Side-chain replacements in a nanobody against an Alistipes Mor family protein

The site on this target, a Mor transcription activator family protein from Alistipes (the sequence may be a single domain), is chemically mixed. Nonpolar helical residues lie among arginines and glutamates, so a binder has to cover greasy surface while accommodating charges of both signs. All structures here are computed, and every effect on binding is a prediction drawn from them rather than a measurement.

Target: MTARRKELLRFLLSETEGLGRVAAFERLFELGAVDACACGRAAIRAEVERLVRRGTGRCEAMEAAAIRFGCSYSKVRNIIYYKPKN

Starting nanobody (VHH): QVQLVESGGGLVQAGDSLRLSCAASGLTHPIDYMGWFRQAPGREREFVASINSDGFGLYGTDSVKGRFAISRDNAKNTMYLQMNSLKPEDTAVYYCAALVRISSDYQELYWGQGTQVTVSS

Numbering is sequential along each chain and follows no antibody scheme. At the start, the binder's framework residues F37 and F47 rest on target A66, I67 and the G70–S72 loop. CDR1 meets target R68, CDR2 meets I67, F69 and G70, and CDR3 stretches from R50 and R54 to E60, A64 and I67. Each round modifies the best design so far, called the reference.

Round 1. With D105Y in place, the binder appears to underperform the reference. In CDR3, D105 forms a salt bridge with target R54 and a backbone hydrogen bond to R50. The tyrosine variant has no reliable docked position, so its contacts are unknown. Losing a negative charge beside these arginines is a plausible cause, as is the added bulk.

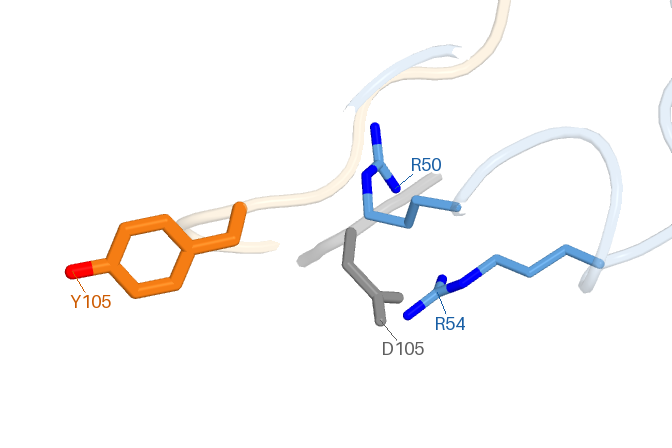
D105Y beside target R50 and R54, with the old side chain in gray, the new in orange and target residues in blue. Each close-up shows one of several predicted models, with close polar atoms joined by dashes; the text goes by what most predictions agree on, which may be fewer bonds.

Round 2. With L58I, the binder likely ranks alongside the reference. The CDR2 leucine lies against target F69 and G70, while isoleucine, branching closer to the backbone, reaches only G70. The F69 contact seems to matter little, and L58 stays.

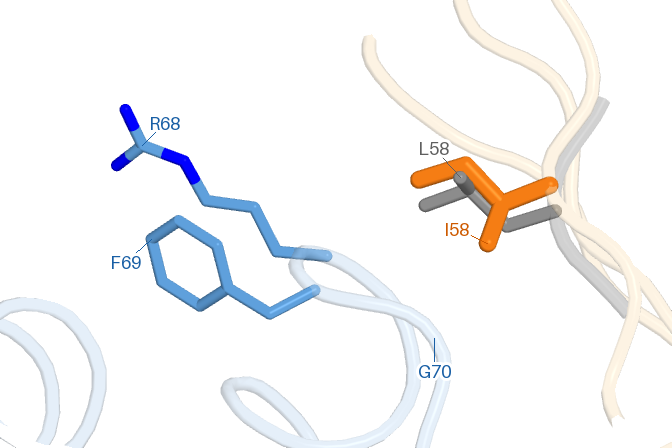
L58I with target R68, F69 and G70.

Round 3. When Y33P+Q107T is modeled, the complex is destabilized. Y33 in CDR1 rests on target R68 and hydrogen bonds to it, and Q107 in CDR3 hydrogen bonds to target R50. The variant cannot be placed with confidence. Proline lacks both the aromatic ring and the hydroxyl, and threonine has less reach than glutamine, so either could be responsible.

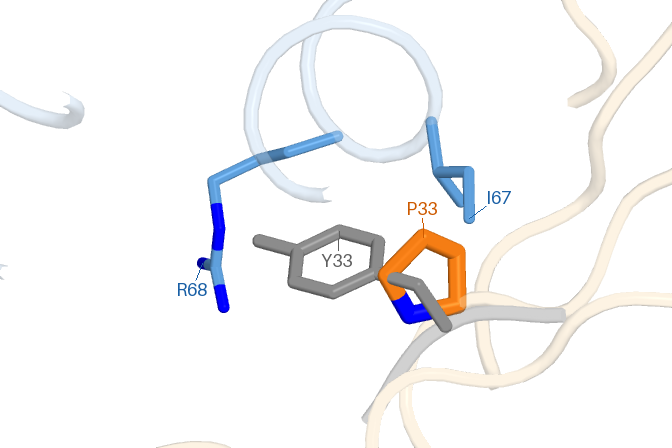
Y33P with target I67 and R68.

Round 4. Carrying H29G+Q107S, the binder forms a predicted interaction that about matches that of the reference. CDR1 position 29 has no lasting target contact as histidine or glycine. Serine at 107 gives up the hydrogen bond to target R50 without finding another steady partner, which suggests that bond is dispensable. The reference is unchanged.

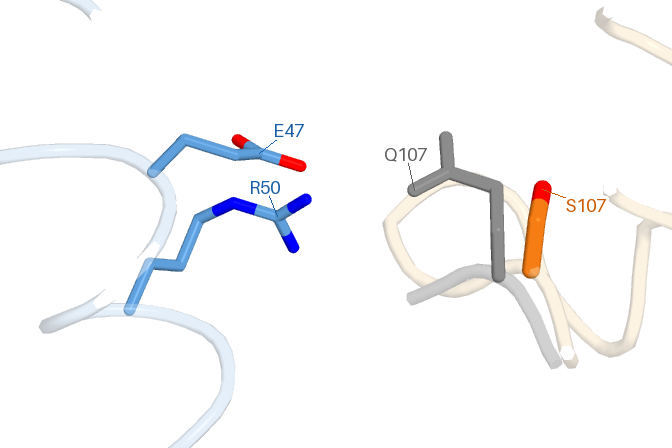
Q107S with target E47 and R50.

Round 5. What S50N does is boost predicted binding. The CDR2 serine touches target I67 and hydrogen bonds to its backbone. Asparagine bonds to the backbones of both I67 and R68, probably because its longer amide can reach carbonyl oxygens left exposed near the helix end. Binder L109 also gains contact with target I67, while binder L58 slips away from F69. This design becomes the reference.

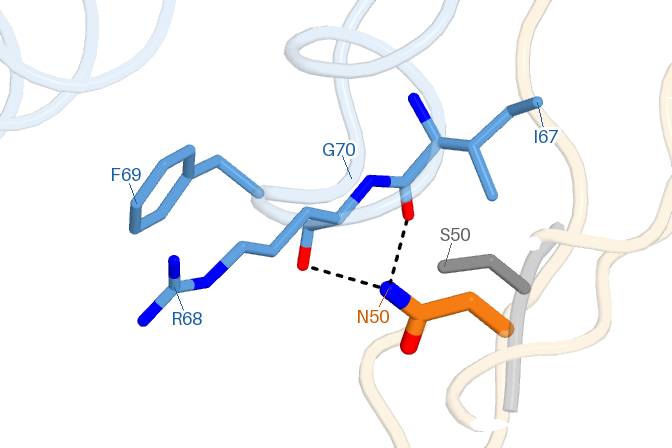
S50N with target I67, R68, F69 and G70.

Round 6. The predicted binding outcome for Y33F+L99W, against the reference, is a large loss. Binder Y33 lies on target R68, and L99 in CDR3 covers target A64 and I67. No dependable pose emerges. Tryptophan may be too large for that patch, but the loss of the tyrosine hydroxyl is not tested separately.

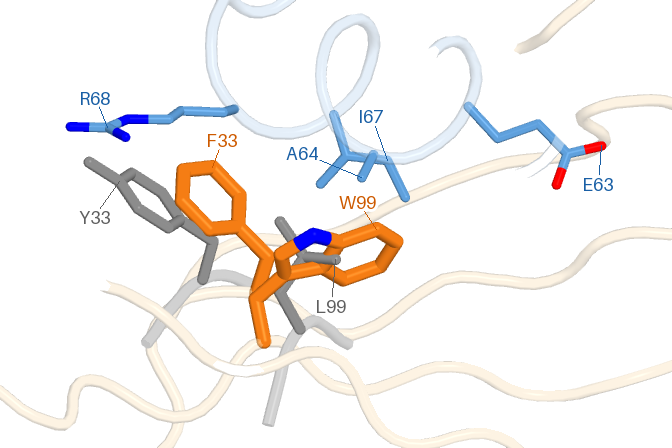
Y33F+L99W with target E63, A64, I67 and R68.

Round 7. With Y33W+L99M in place, the binder appears to underperform the reference by a wide margin. The same contacts, with target R68 and with A64 and I67, are at stake, and again the docking is uncertain. Methionine is close to leucine in size but unbranched and more flexible, while tryptophan enlarges position 33. Either change could spoil the fit.

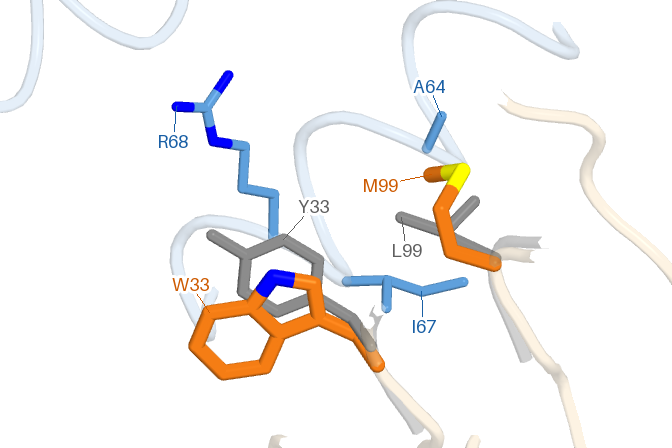
Y33W+L99M with target A64, I67 and R68.

Round 8. With L99G+Q107F, the binder likely ranks far below the reference. Glycine removes the side chain covering target A64 and I67, and phenylalanine replaces the hydrogen bond to target R50 with a bulky nonpolar ring. With no trustworthy pose, an unfilled gap at 99 and crowding at 107 both remain conjectures.

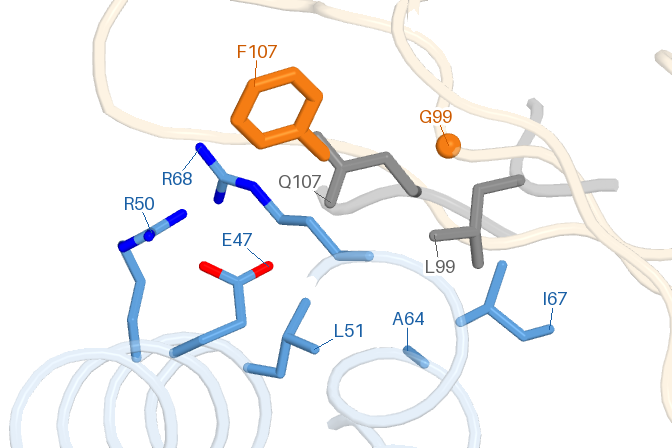
L99G+Q107F with target E47, R50, L51, A64, I67 and R68.

Round 9. When L58F+Q107D is modeled, the complex is destabilized. Binder F58 settles on target G70, which leucine only grazes. D107 trades the hydrogen bond to target R50 for a salt bridge with R68, but sits near the like charge of target E47. Binder D32 also pairs with R68, while binder N50 loses its bond to the R68 backbone. The repulsion and lost bond may outweigh the new salt bridges. N50 and the rest of the reference stay.

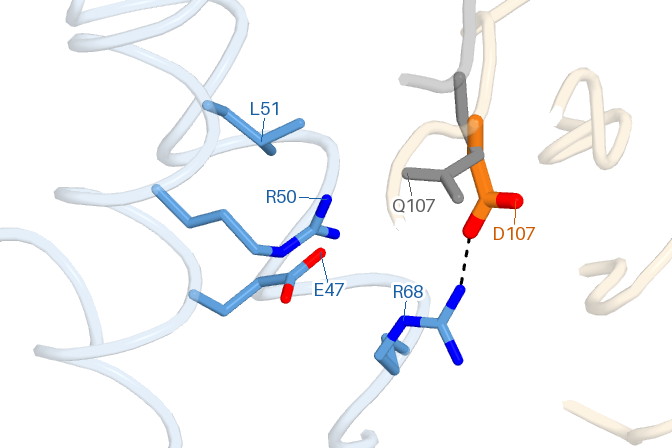
Q107D with target E47, R50, L51 and R68.

Round 10. Carrying Q107S+L109V, the binder forms a predicted interaction stronger than that of the reference. S107 drops the hydrogen bond to target R50 and only brushes E60. At CDR3 position 109, leucine touches target E60, E63 and I67, whereas valine touches E60, E63 and A64 and adds a backbone hydrogen bond to E60. The shorter side chain may let the loop approach the helix more closely. Round 4 hints that valine contributes more, though neither replacement is isolated. Both enter the reference.

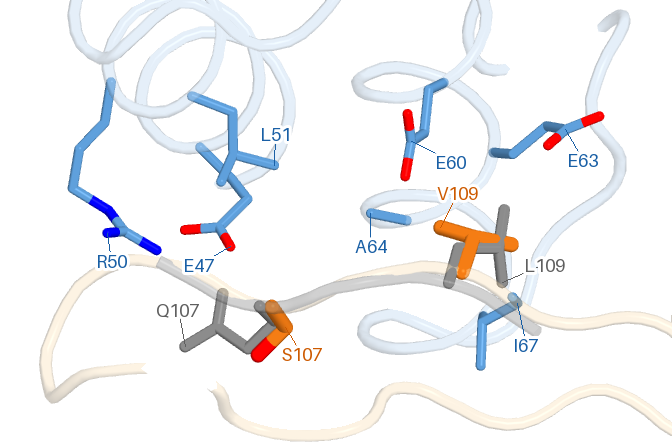
Q107S+L109V with target E47, R50, L51, E60, E63, A64 and I67.

Round 11. What L99F does is sharply reduce predicted binding. Binder L99 now contacts target A64, I67 and R68, and the phenylalanine variant finds no convincing pose. This replacement stands alone, so the loss belongs to position 99. Being hydrophobic is evidently not enough, and a rigid ring probably does not fit.

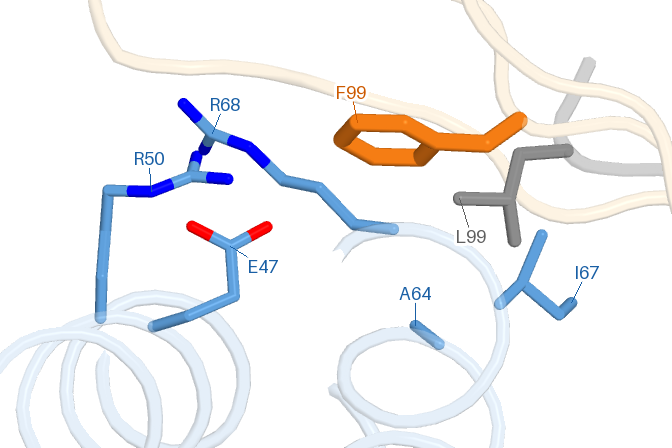
L99F with target E47, R50, A64, I67 and R68.

Round 12. The predicted binding outcome for V109Y, against the reference, is a large loss. Tyrosine keeps contact with target E60 and E63 and reaches I67, but loses A64 and the backbone hydrogen bond to E60. Binder framework residue W111 shifts to I67, giving up its packing and hydrogen bond with E63, and binder D105 no longer packs against R54. The ring seems to push CDR3 out of position.

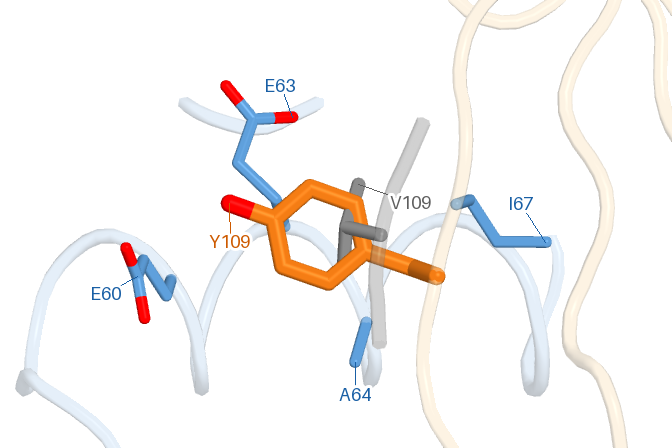
V109Y with target E60, E63, A64 and I67.

Round 13. With N50S+E108R in place, the binder appears to underperform the reference. In CDR3, E108 barely reaches target E60, whereas R108 forms a salt bridge with it. Serine at 50, however, loses the bond to the target R68 backbone. Binder L99 leaves I67 and R68, D105 loses its backbone bond to R50, and binder R101 nears that same positive residue. New contacts from binder L58 to F69 and Y106 to T56 apparently do not compensate. Round 5 makes serine the likelier liability.

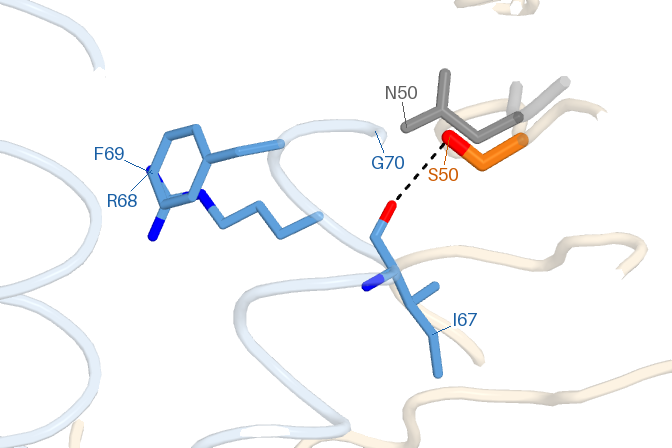
N50S with target I67, R68, F69 and G70.

Round 14. With N50S+L99I, the binder likely ranks far below the reference. The replacements remove the amide that bonds to the target I67 and R68 backbones and reshape the side chain lying on A64, I67 and R68. The model cannot settle on a pose, so contacts do not explain the size of the drop or apportion it.

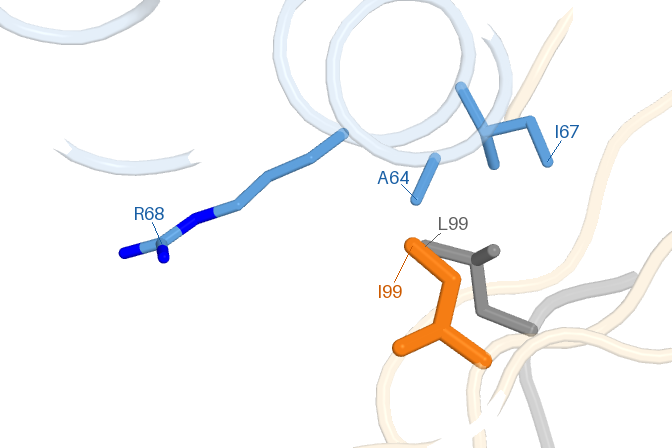
L99I with target A64, I67 and R68.

Round 15. When L58Y+S107R is modeled, the complex is strongly destabilized. Binder Y58 makes fuller contact with target F69 and G70 than leucine does. R107, replacing a serine that hardly touches the target, pairs with target E47 but lies close to R50 and R68. This mirrors round 9: either charge at 107 finds both a partner and a repelling neighbor. Both rounds also put a ring at 58, which may share the blame.

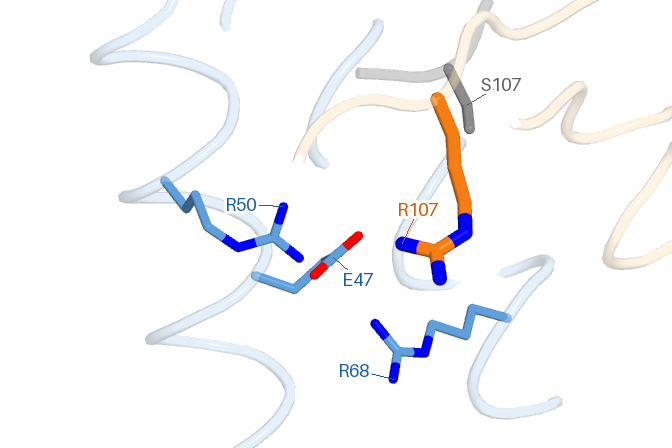
S107R with target E47, R50 and R68.

Round 16. Carrying L99I+E108R, the binder forms a predicted interaction stronger than that of the reference. Binder I99 keeps target A64 and I67 covered but releases R68, and R108 turns a marginal like-charge contact with E60 into a salt bridge. Binder Y33 gains a hydrogen bond to R68, E44 gains one to the S74 backbone, and L58 returns to F69, though D105 loses its backbone bond to R50. Each replacement fared poorly alongside N50S, which points to serine as the problem in rounds 13 and 14. Their separate shares of this gain are unknown, and both enter the reference.

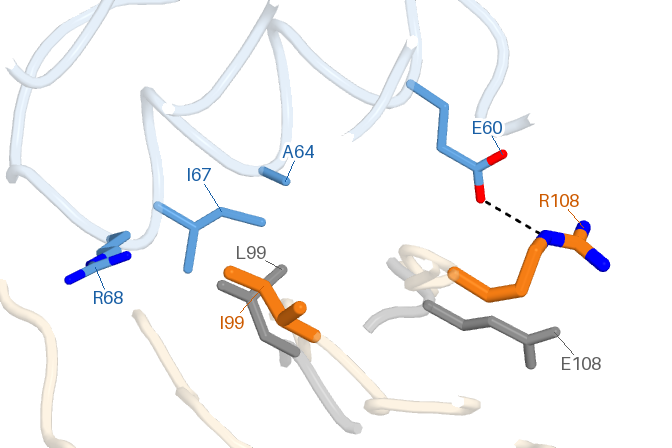
L99I+E108R with target E60, A64, I67 and R68.

Round 17. What Y33P+N50S does is greatly reduce predicted binding. Binder P33 touches target I67 but loses tyrosine's packing and hydrogen bond with R68, and binder S50 bonds only to the I67 backbone. Binder V109 also loses contact with I67. Releasing both the side chain and the backbone of R68 may explain the severity.

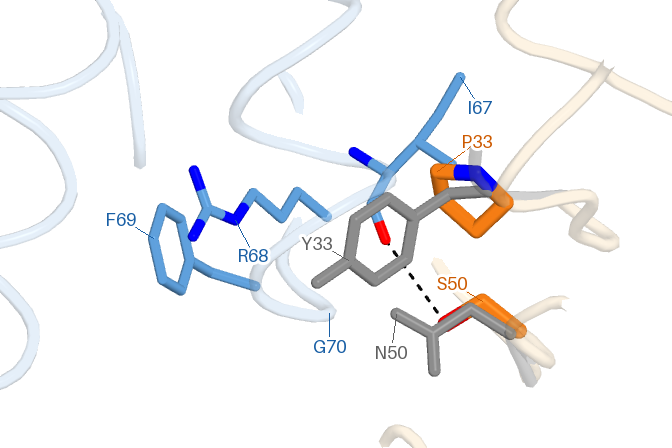
Y33P+N50S with target I67, R68, F69 and G70.

Round 18. The predicted binding outcome for Y33L+Y106F, against the reference, is a loss. In CDR3, F106 lies on target G55 and T56 just as tyrosine does. Binder L33 packs against I67 and R68 but cannot hydrogen bond through its side chain. Binder D32 pairs with R68, while R101 moves near the like charges of target R50 and R68, and V109 leaves I67. The contacts cast more suspicion on position 33, without proving it.

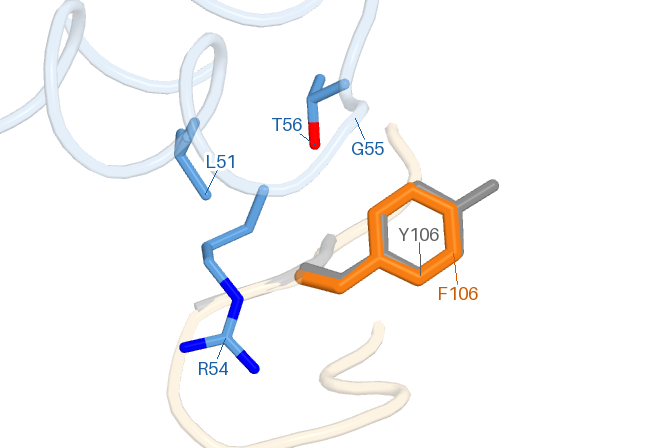
Y106F with target L51, R54, G55 and T56.

Round 19. With Y33D+I99L in place, the binder appears to underperform the reference. Binder D33 still touches target R68 and forms a salt bridge where tyrosine made a hydrogen bond, and L99 adds R68 to its contacts with A64 and I67. However, binder E44 loses its bond to the S74 backbone, L58 leaves F69, and S104 loses a backbone bond to R50. The local charge pair seems not to repay these wider losses, and either replacement could cause them.

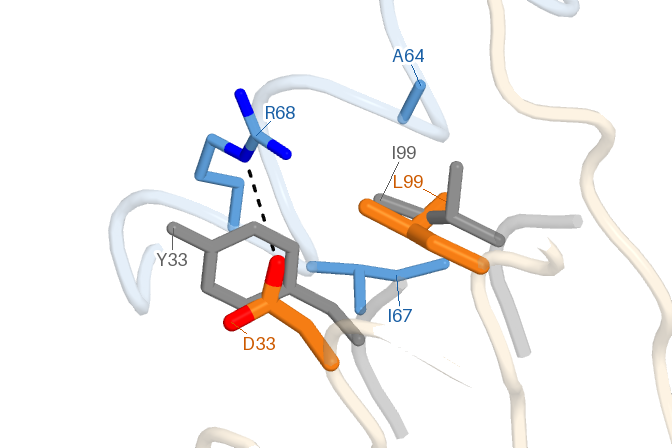
Y33D+I99L with target A64, I67 and R68.

The best design is that of round 16, carrying S50N+L99I+Q107S+E108R+L109V. It is predicted to bind far better than the starting nanobody, with moderate confidence in the modeled interface.

Final sequence: QVQLVESGGGLVQAGDSLRLSCAASGLTHPIDYMGWFRQAPGREREFVANINSDGFGLYGTDSVKGRFAISRDNAKNTMYLQMNSLKPEDTAVYYCAAIVRISSDYSRVYWGQGTQVTVSS

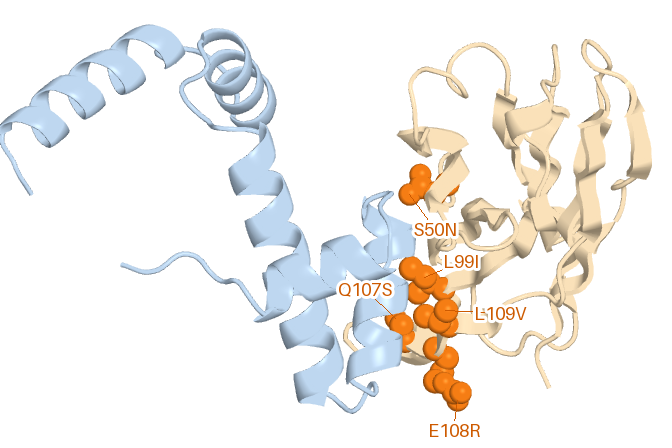
The final complex, with the target in pale blue, the binder in pale orange and side chains that differ from the start as orange spheres.

The predictions favor a binder that surrounds target A64 and I67 with compact, branched hydrophobic side chains: isoleucine or leucine at 99 and valine at 109, supported by F37 and A97. Target R68 is best held by asparagine at binder position 50, bonding to its backbone and that of I67, and by tyrosine at 33 against its side chain. Every variant lacking that tyrosine ranks lower, although each also carries another replacement.

Around this core, the favored design pairs binder D105 with target R50 and binder R108 with target E60, and keeps a small neutral serine at 107. Binder W111 on target E63, Y106 on G55 and T56, F47 on G70 and C71, and E44 at S74 complete the edges, while position 58 accepts leucine or isoleucine. The predictions argue against aromatic rings at 99 or 109, tyrosine at 105, serine at 50 and, less certainly, either charge at 107, where a new salt bridge comes with a repulsion beside it.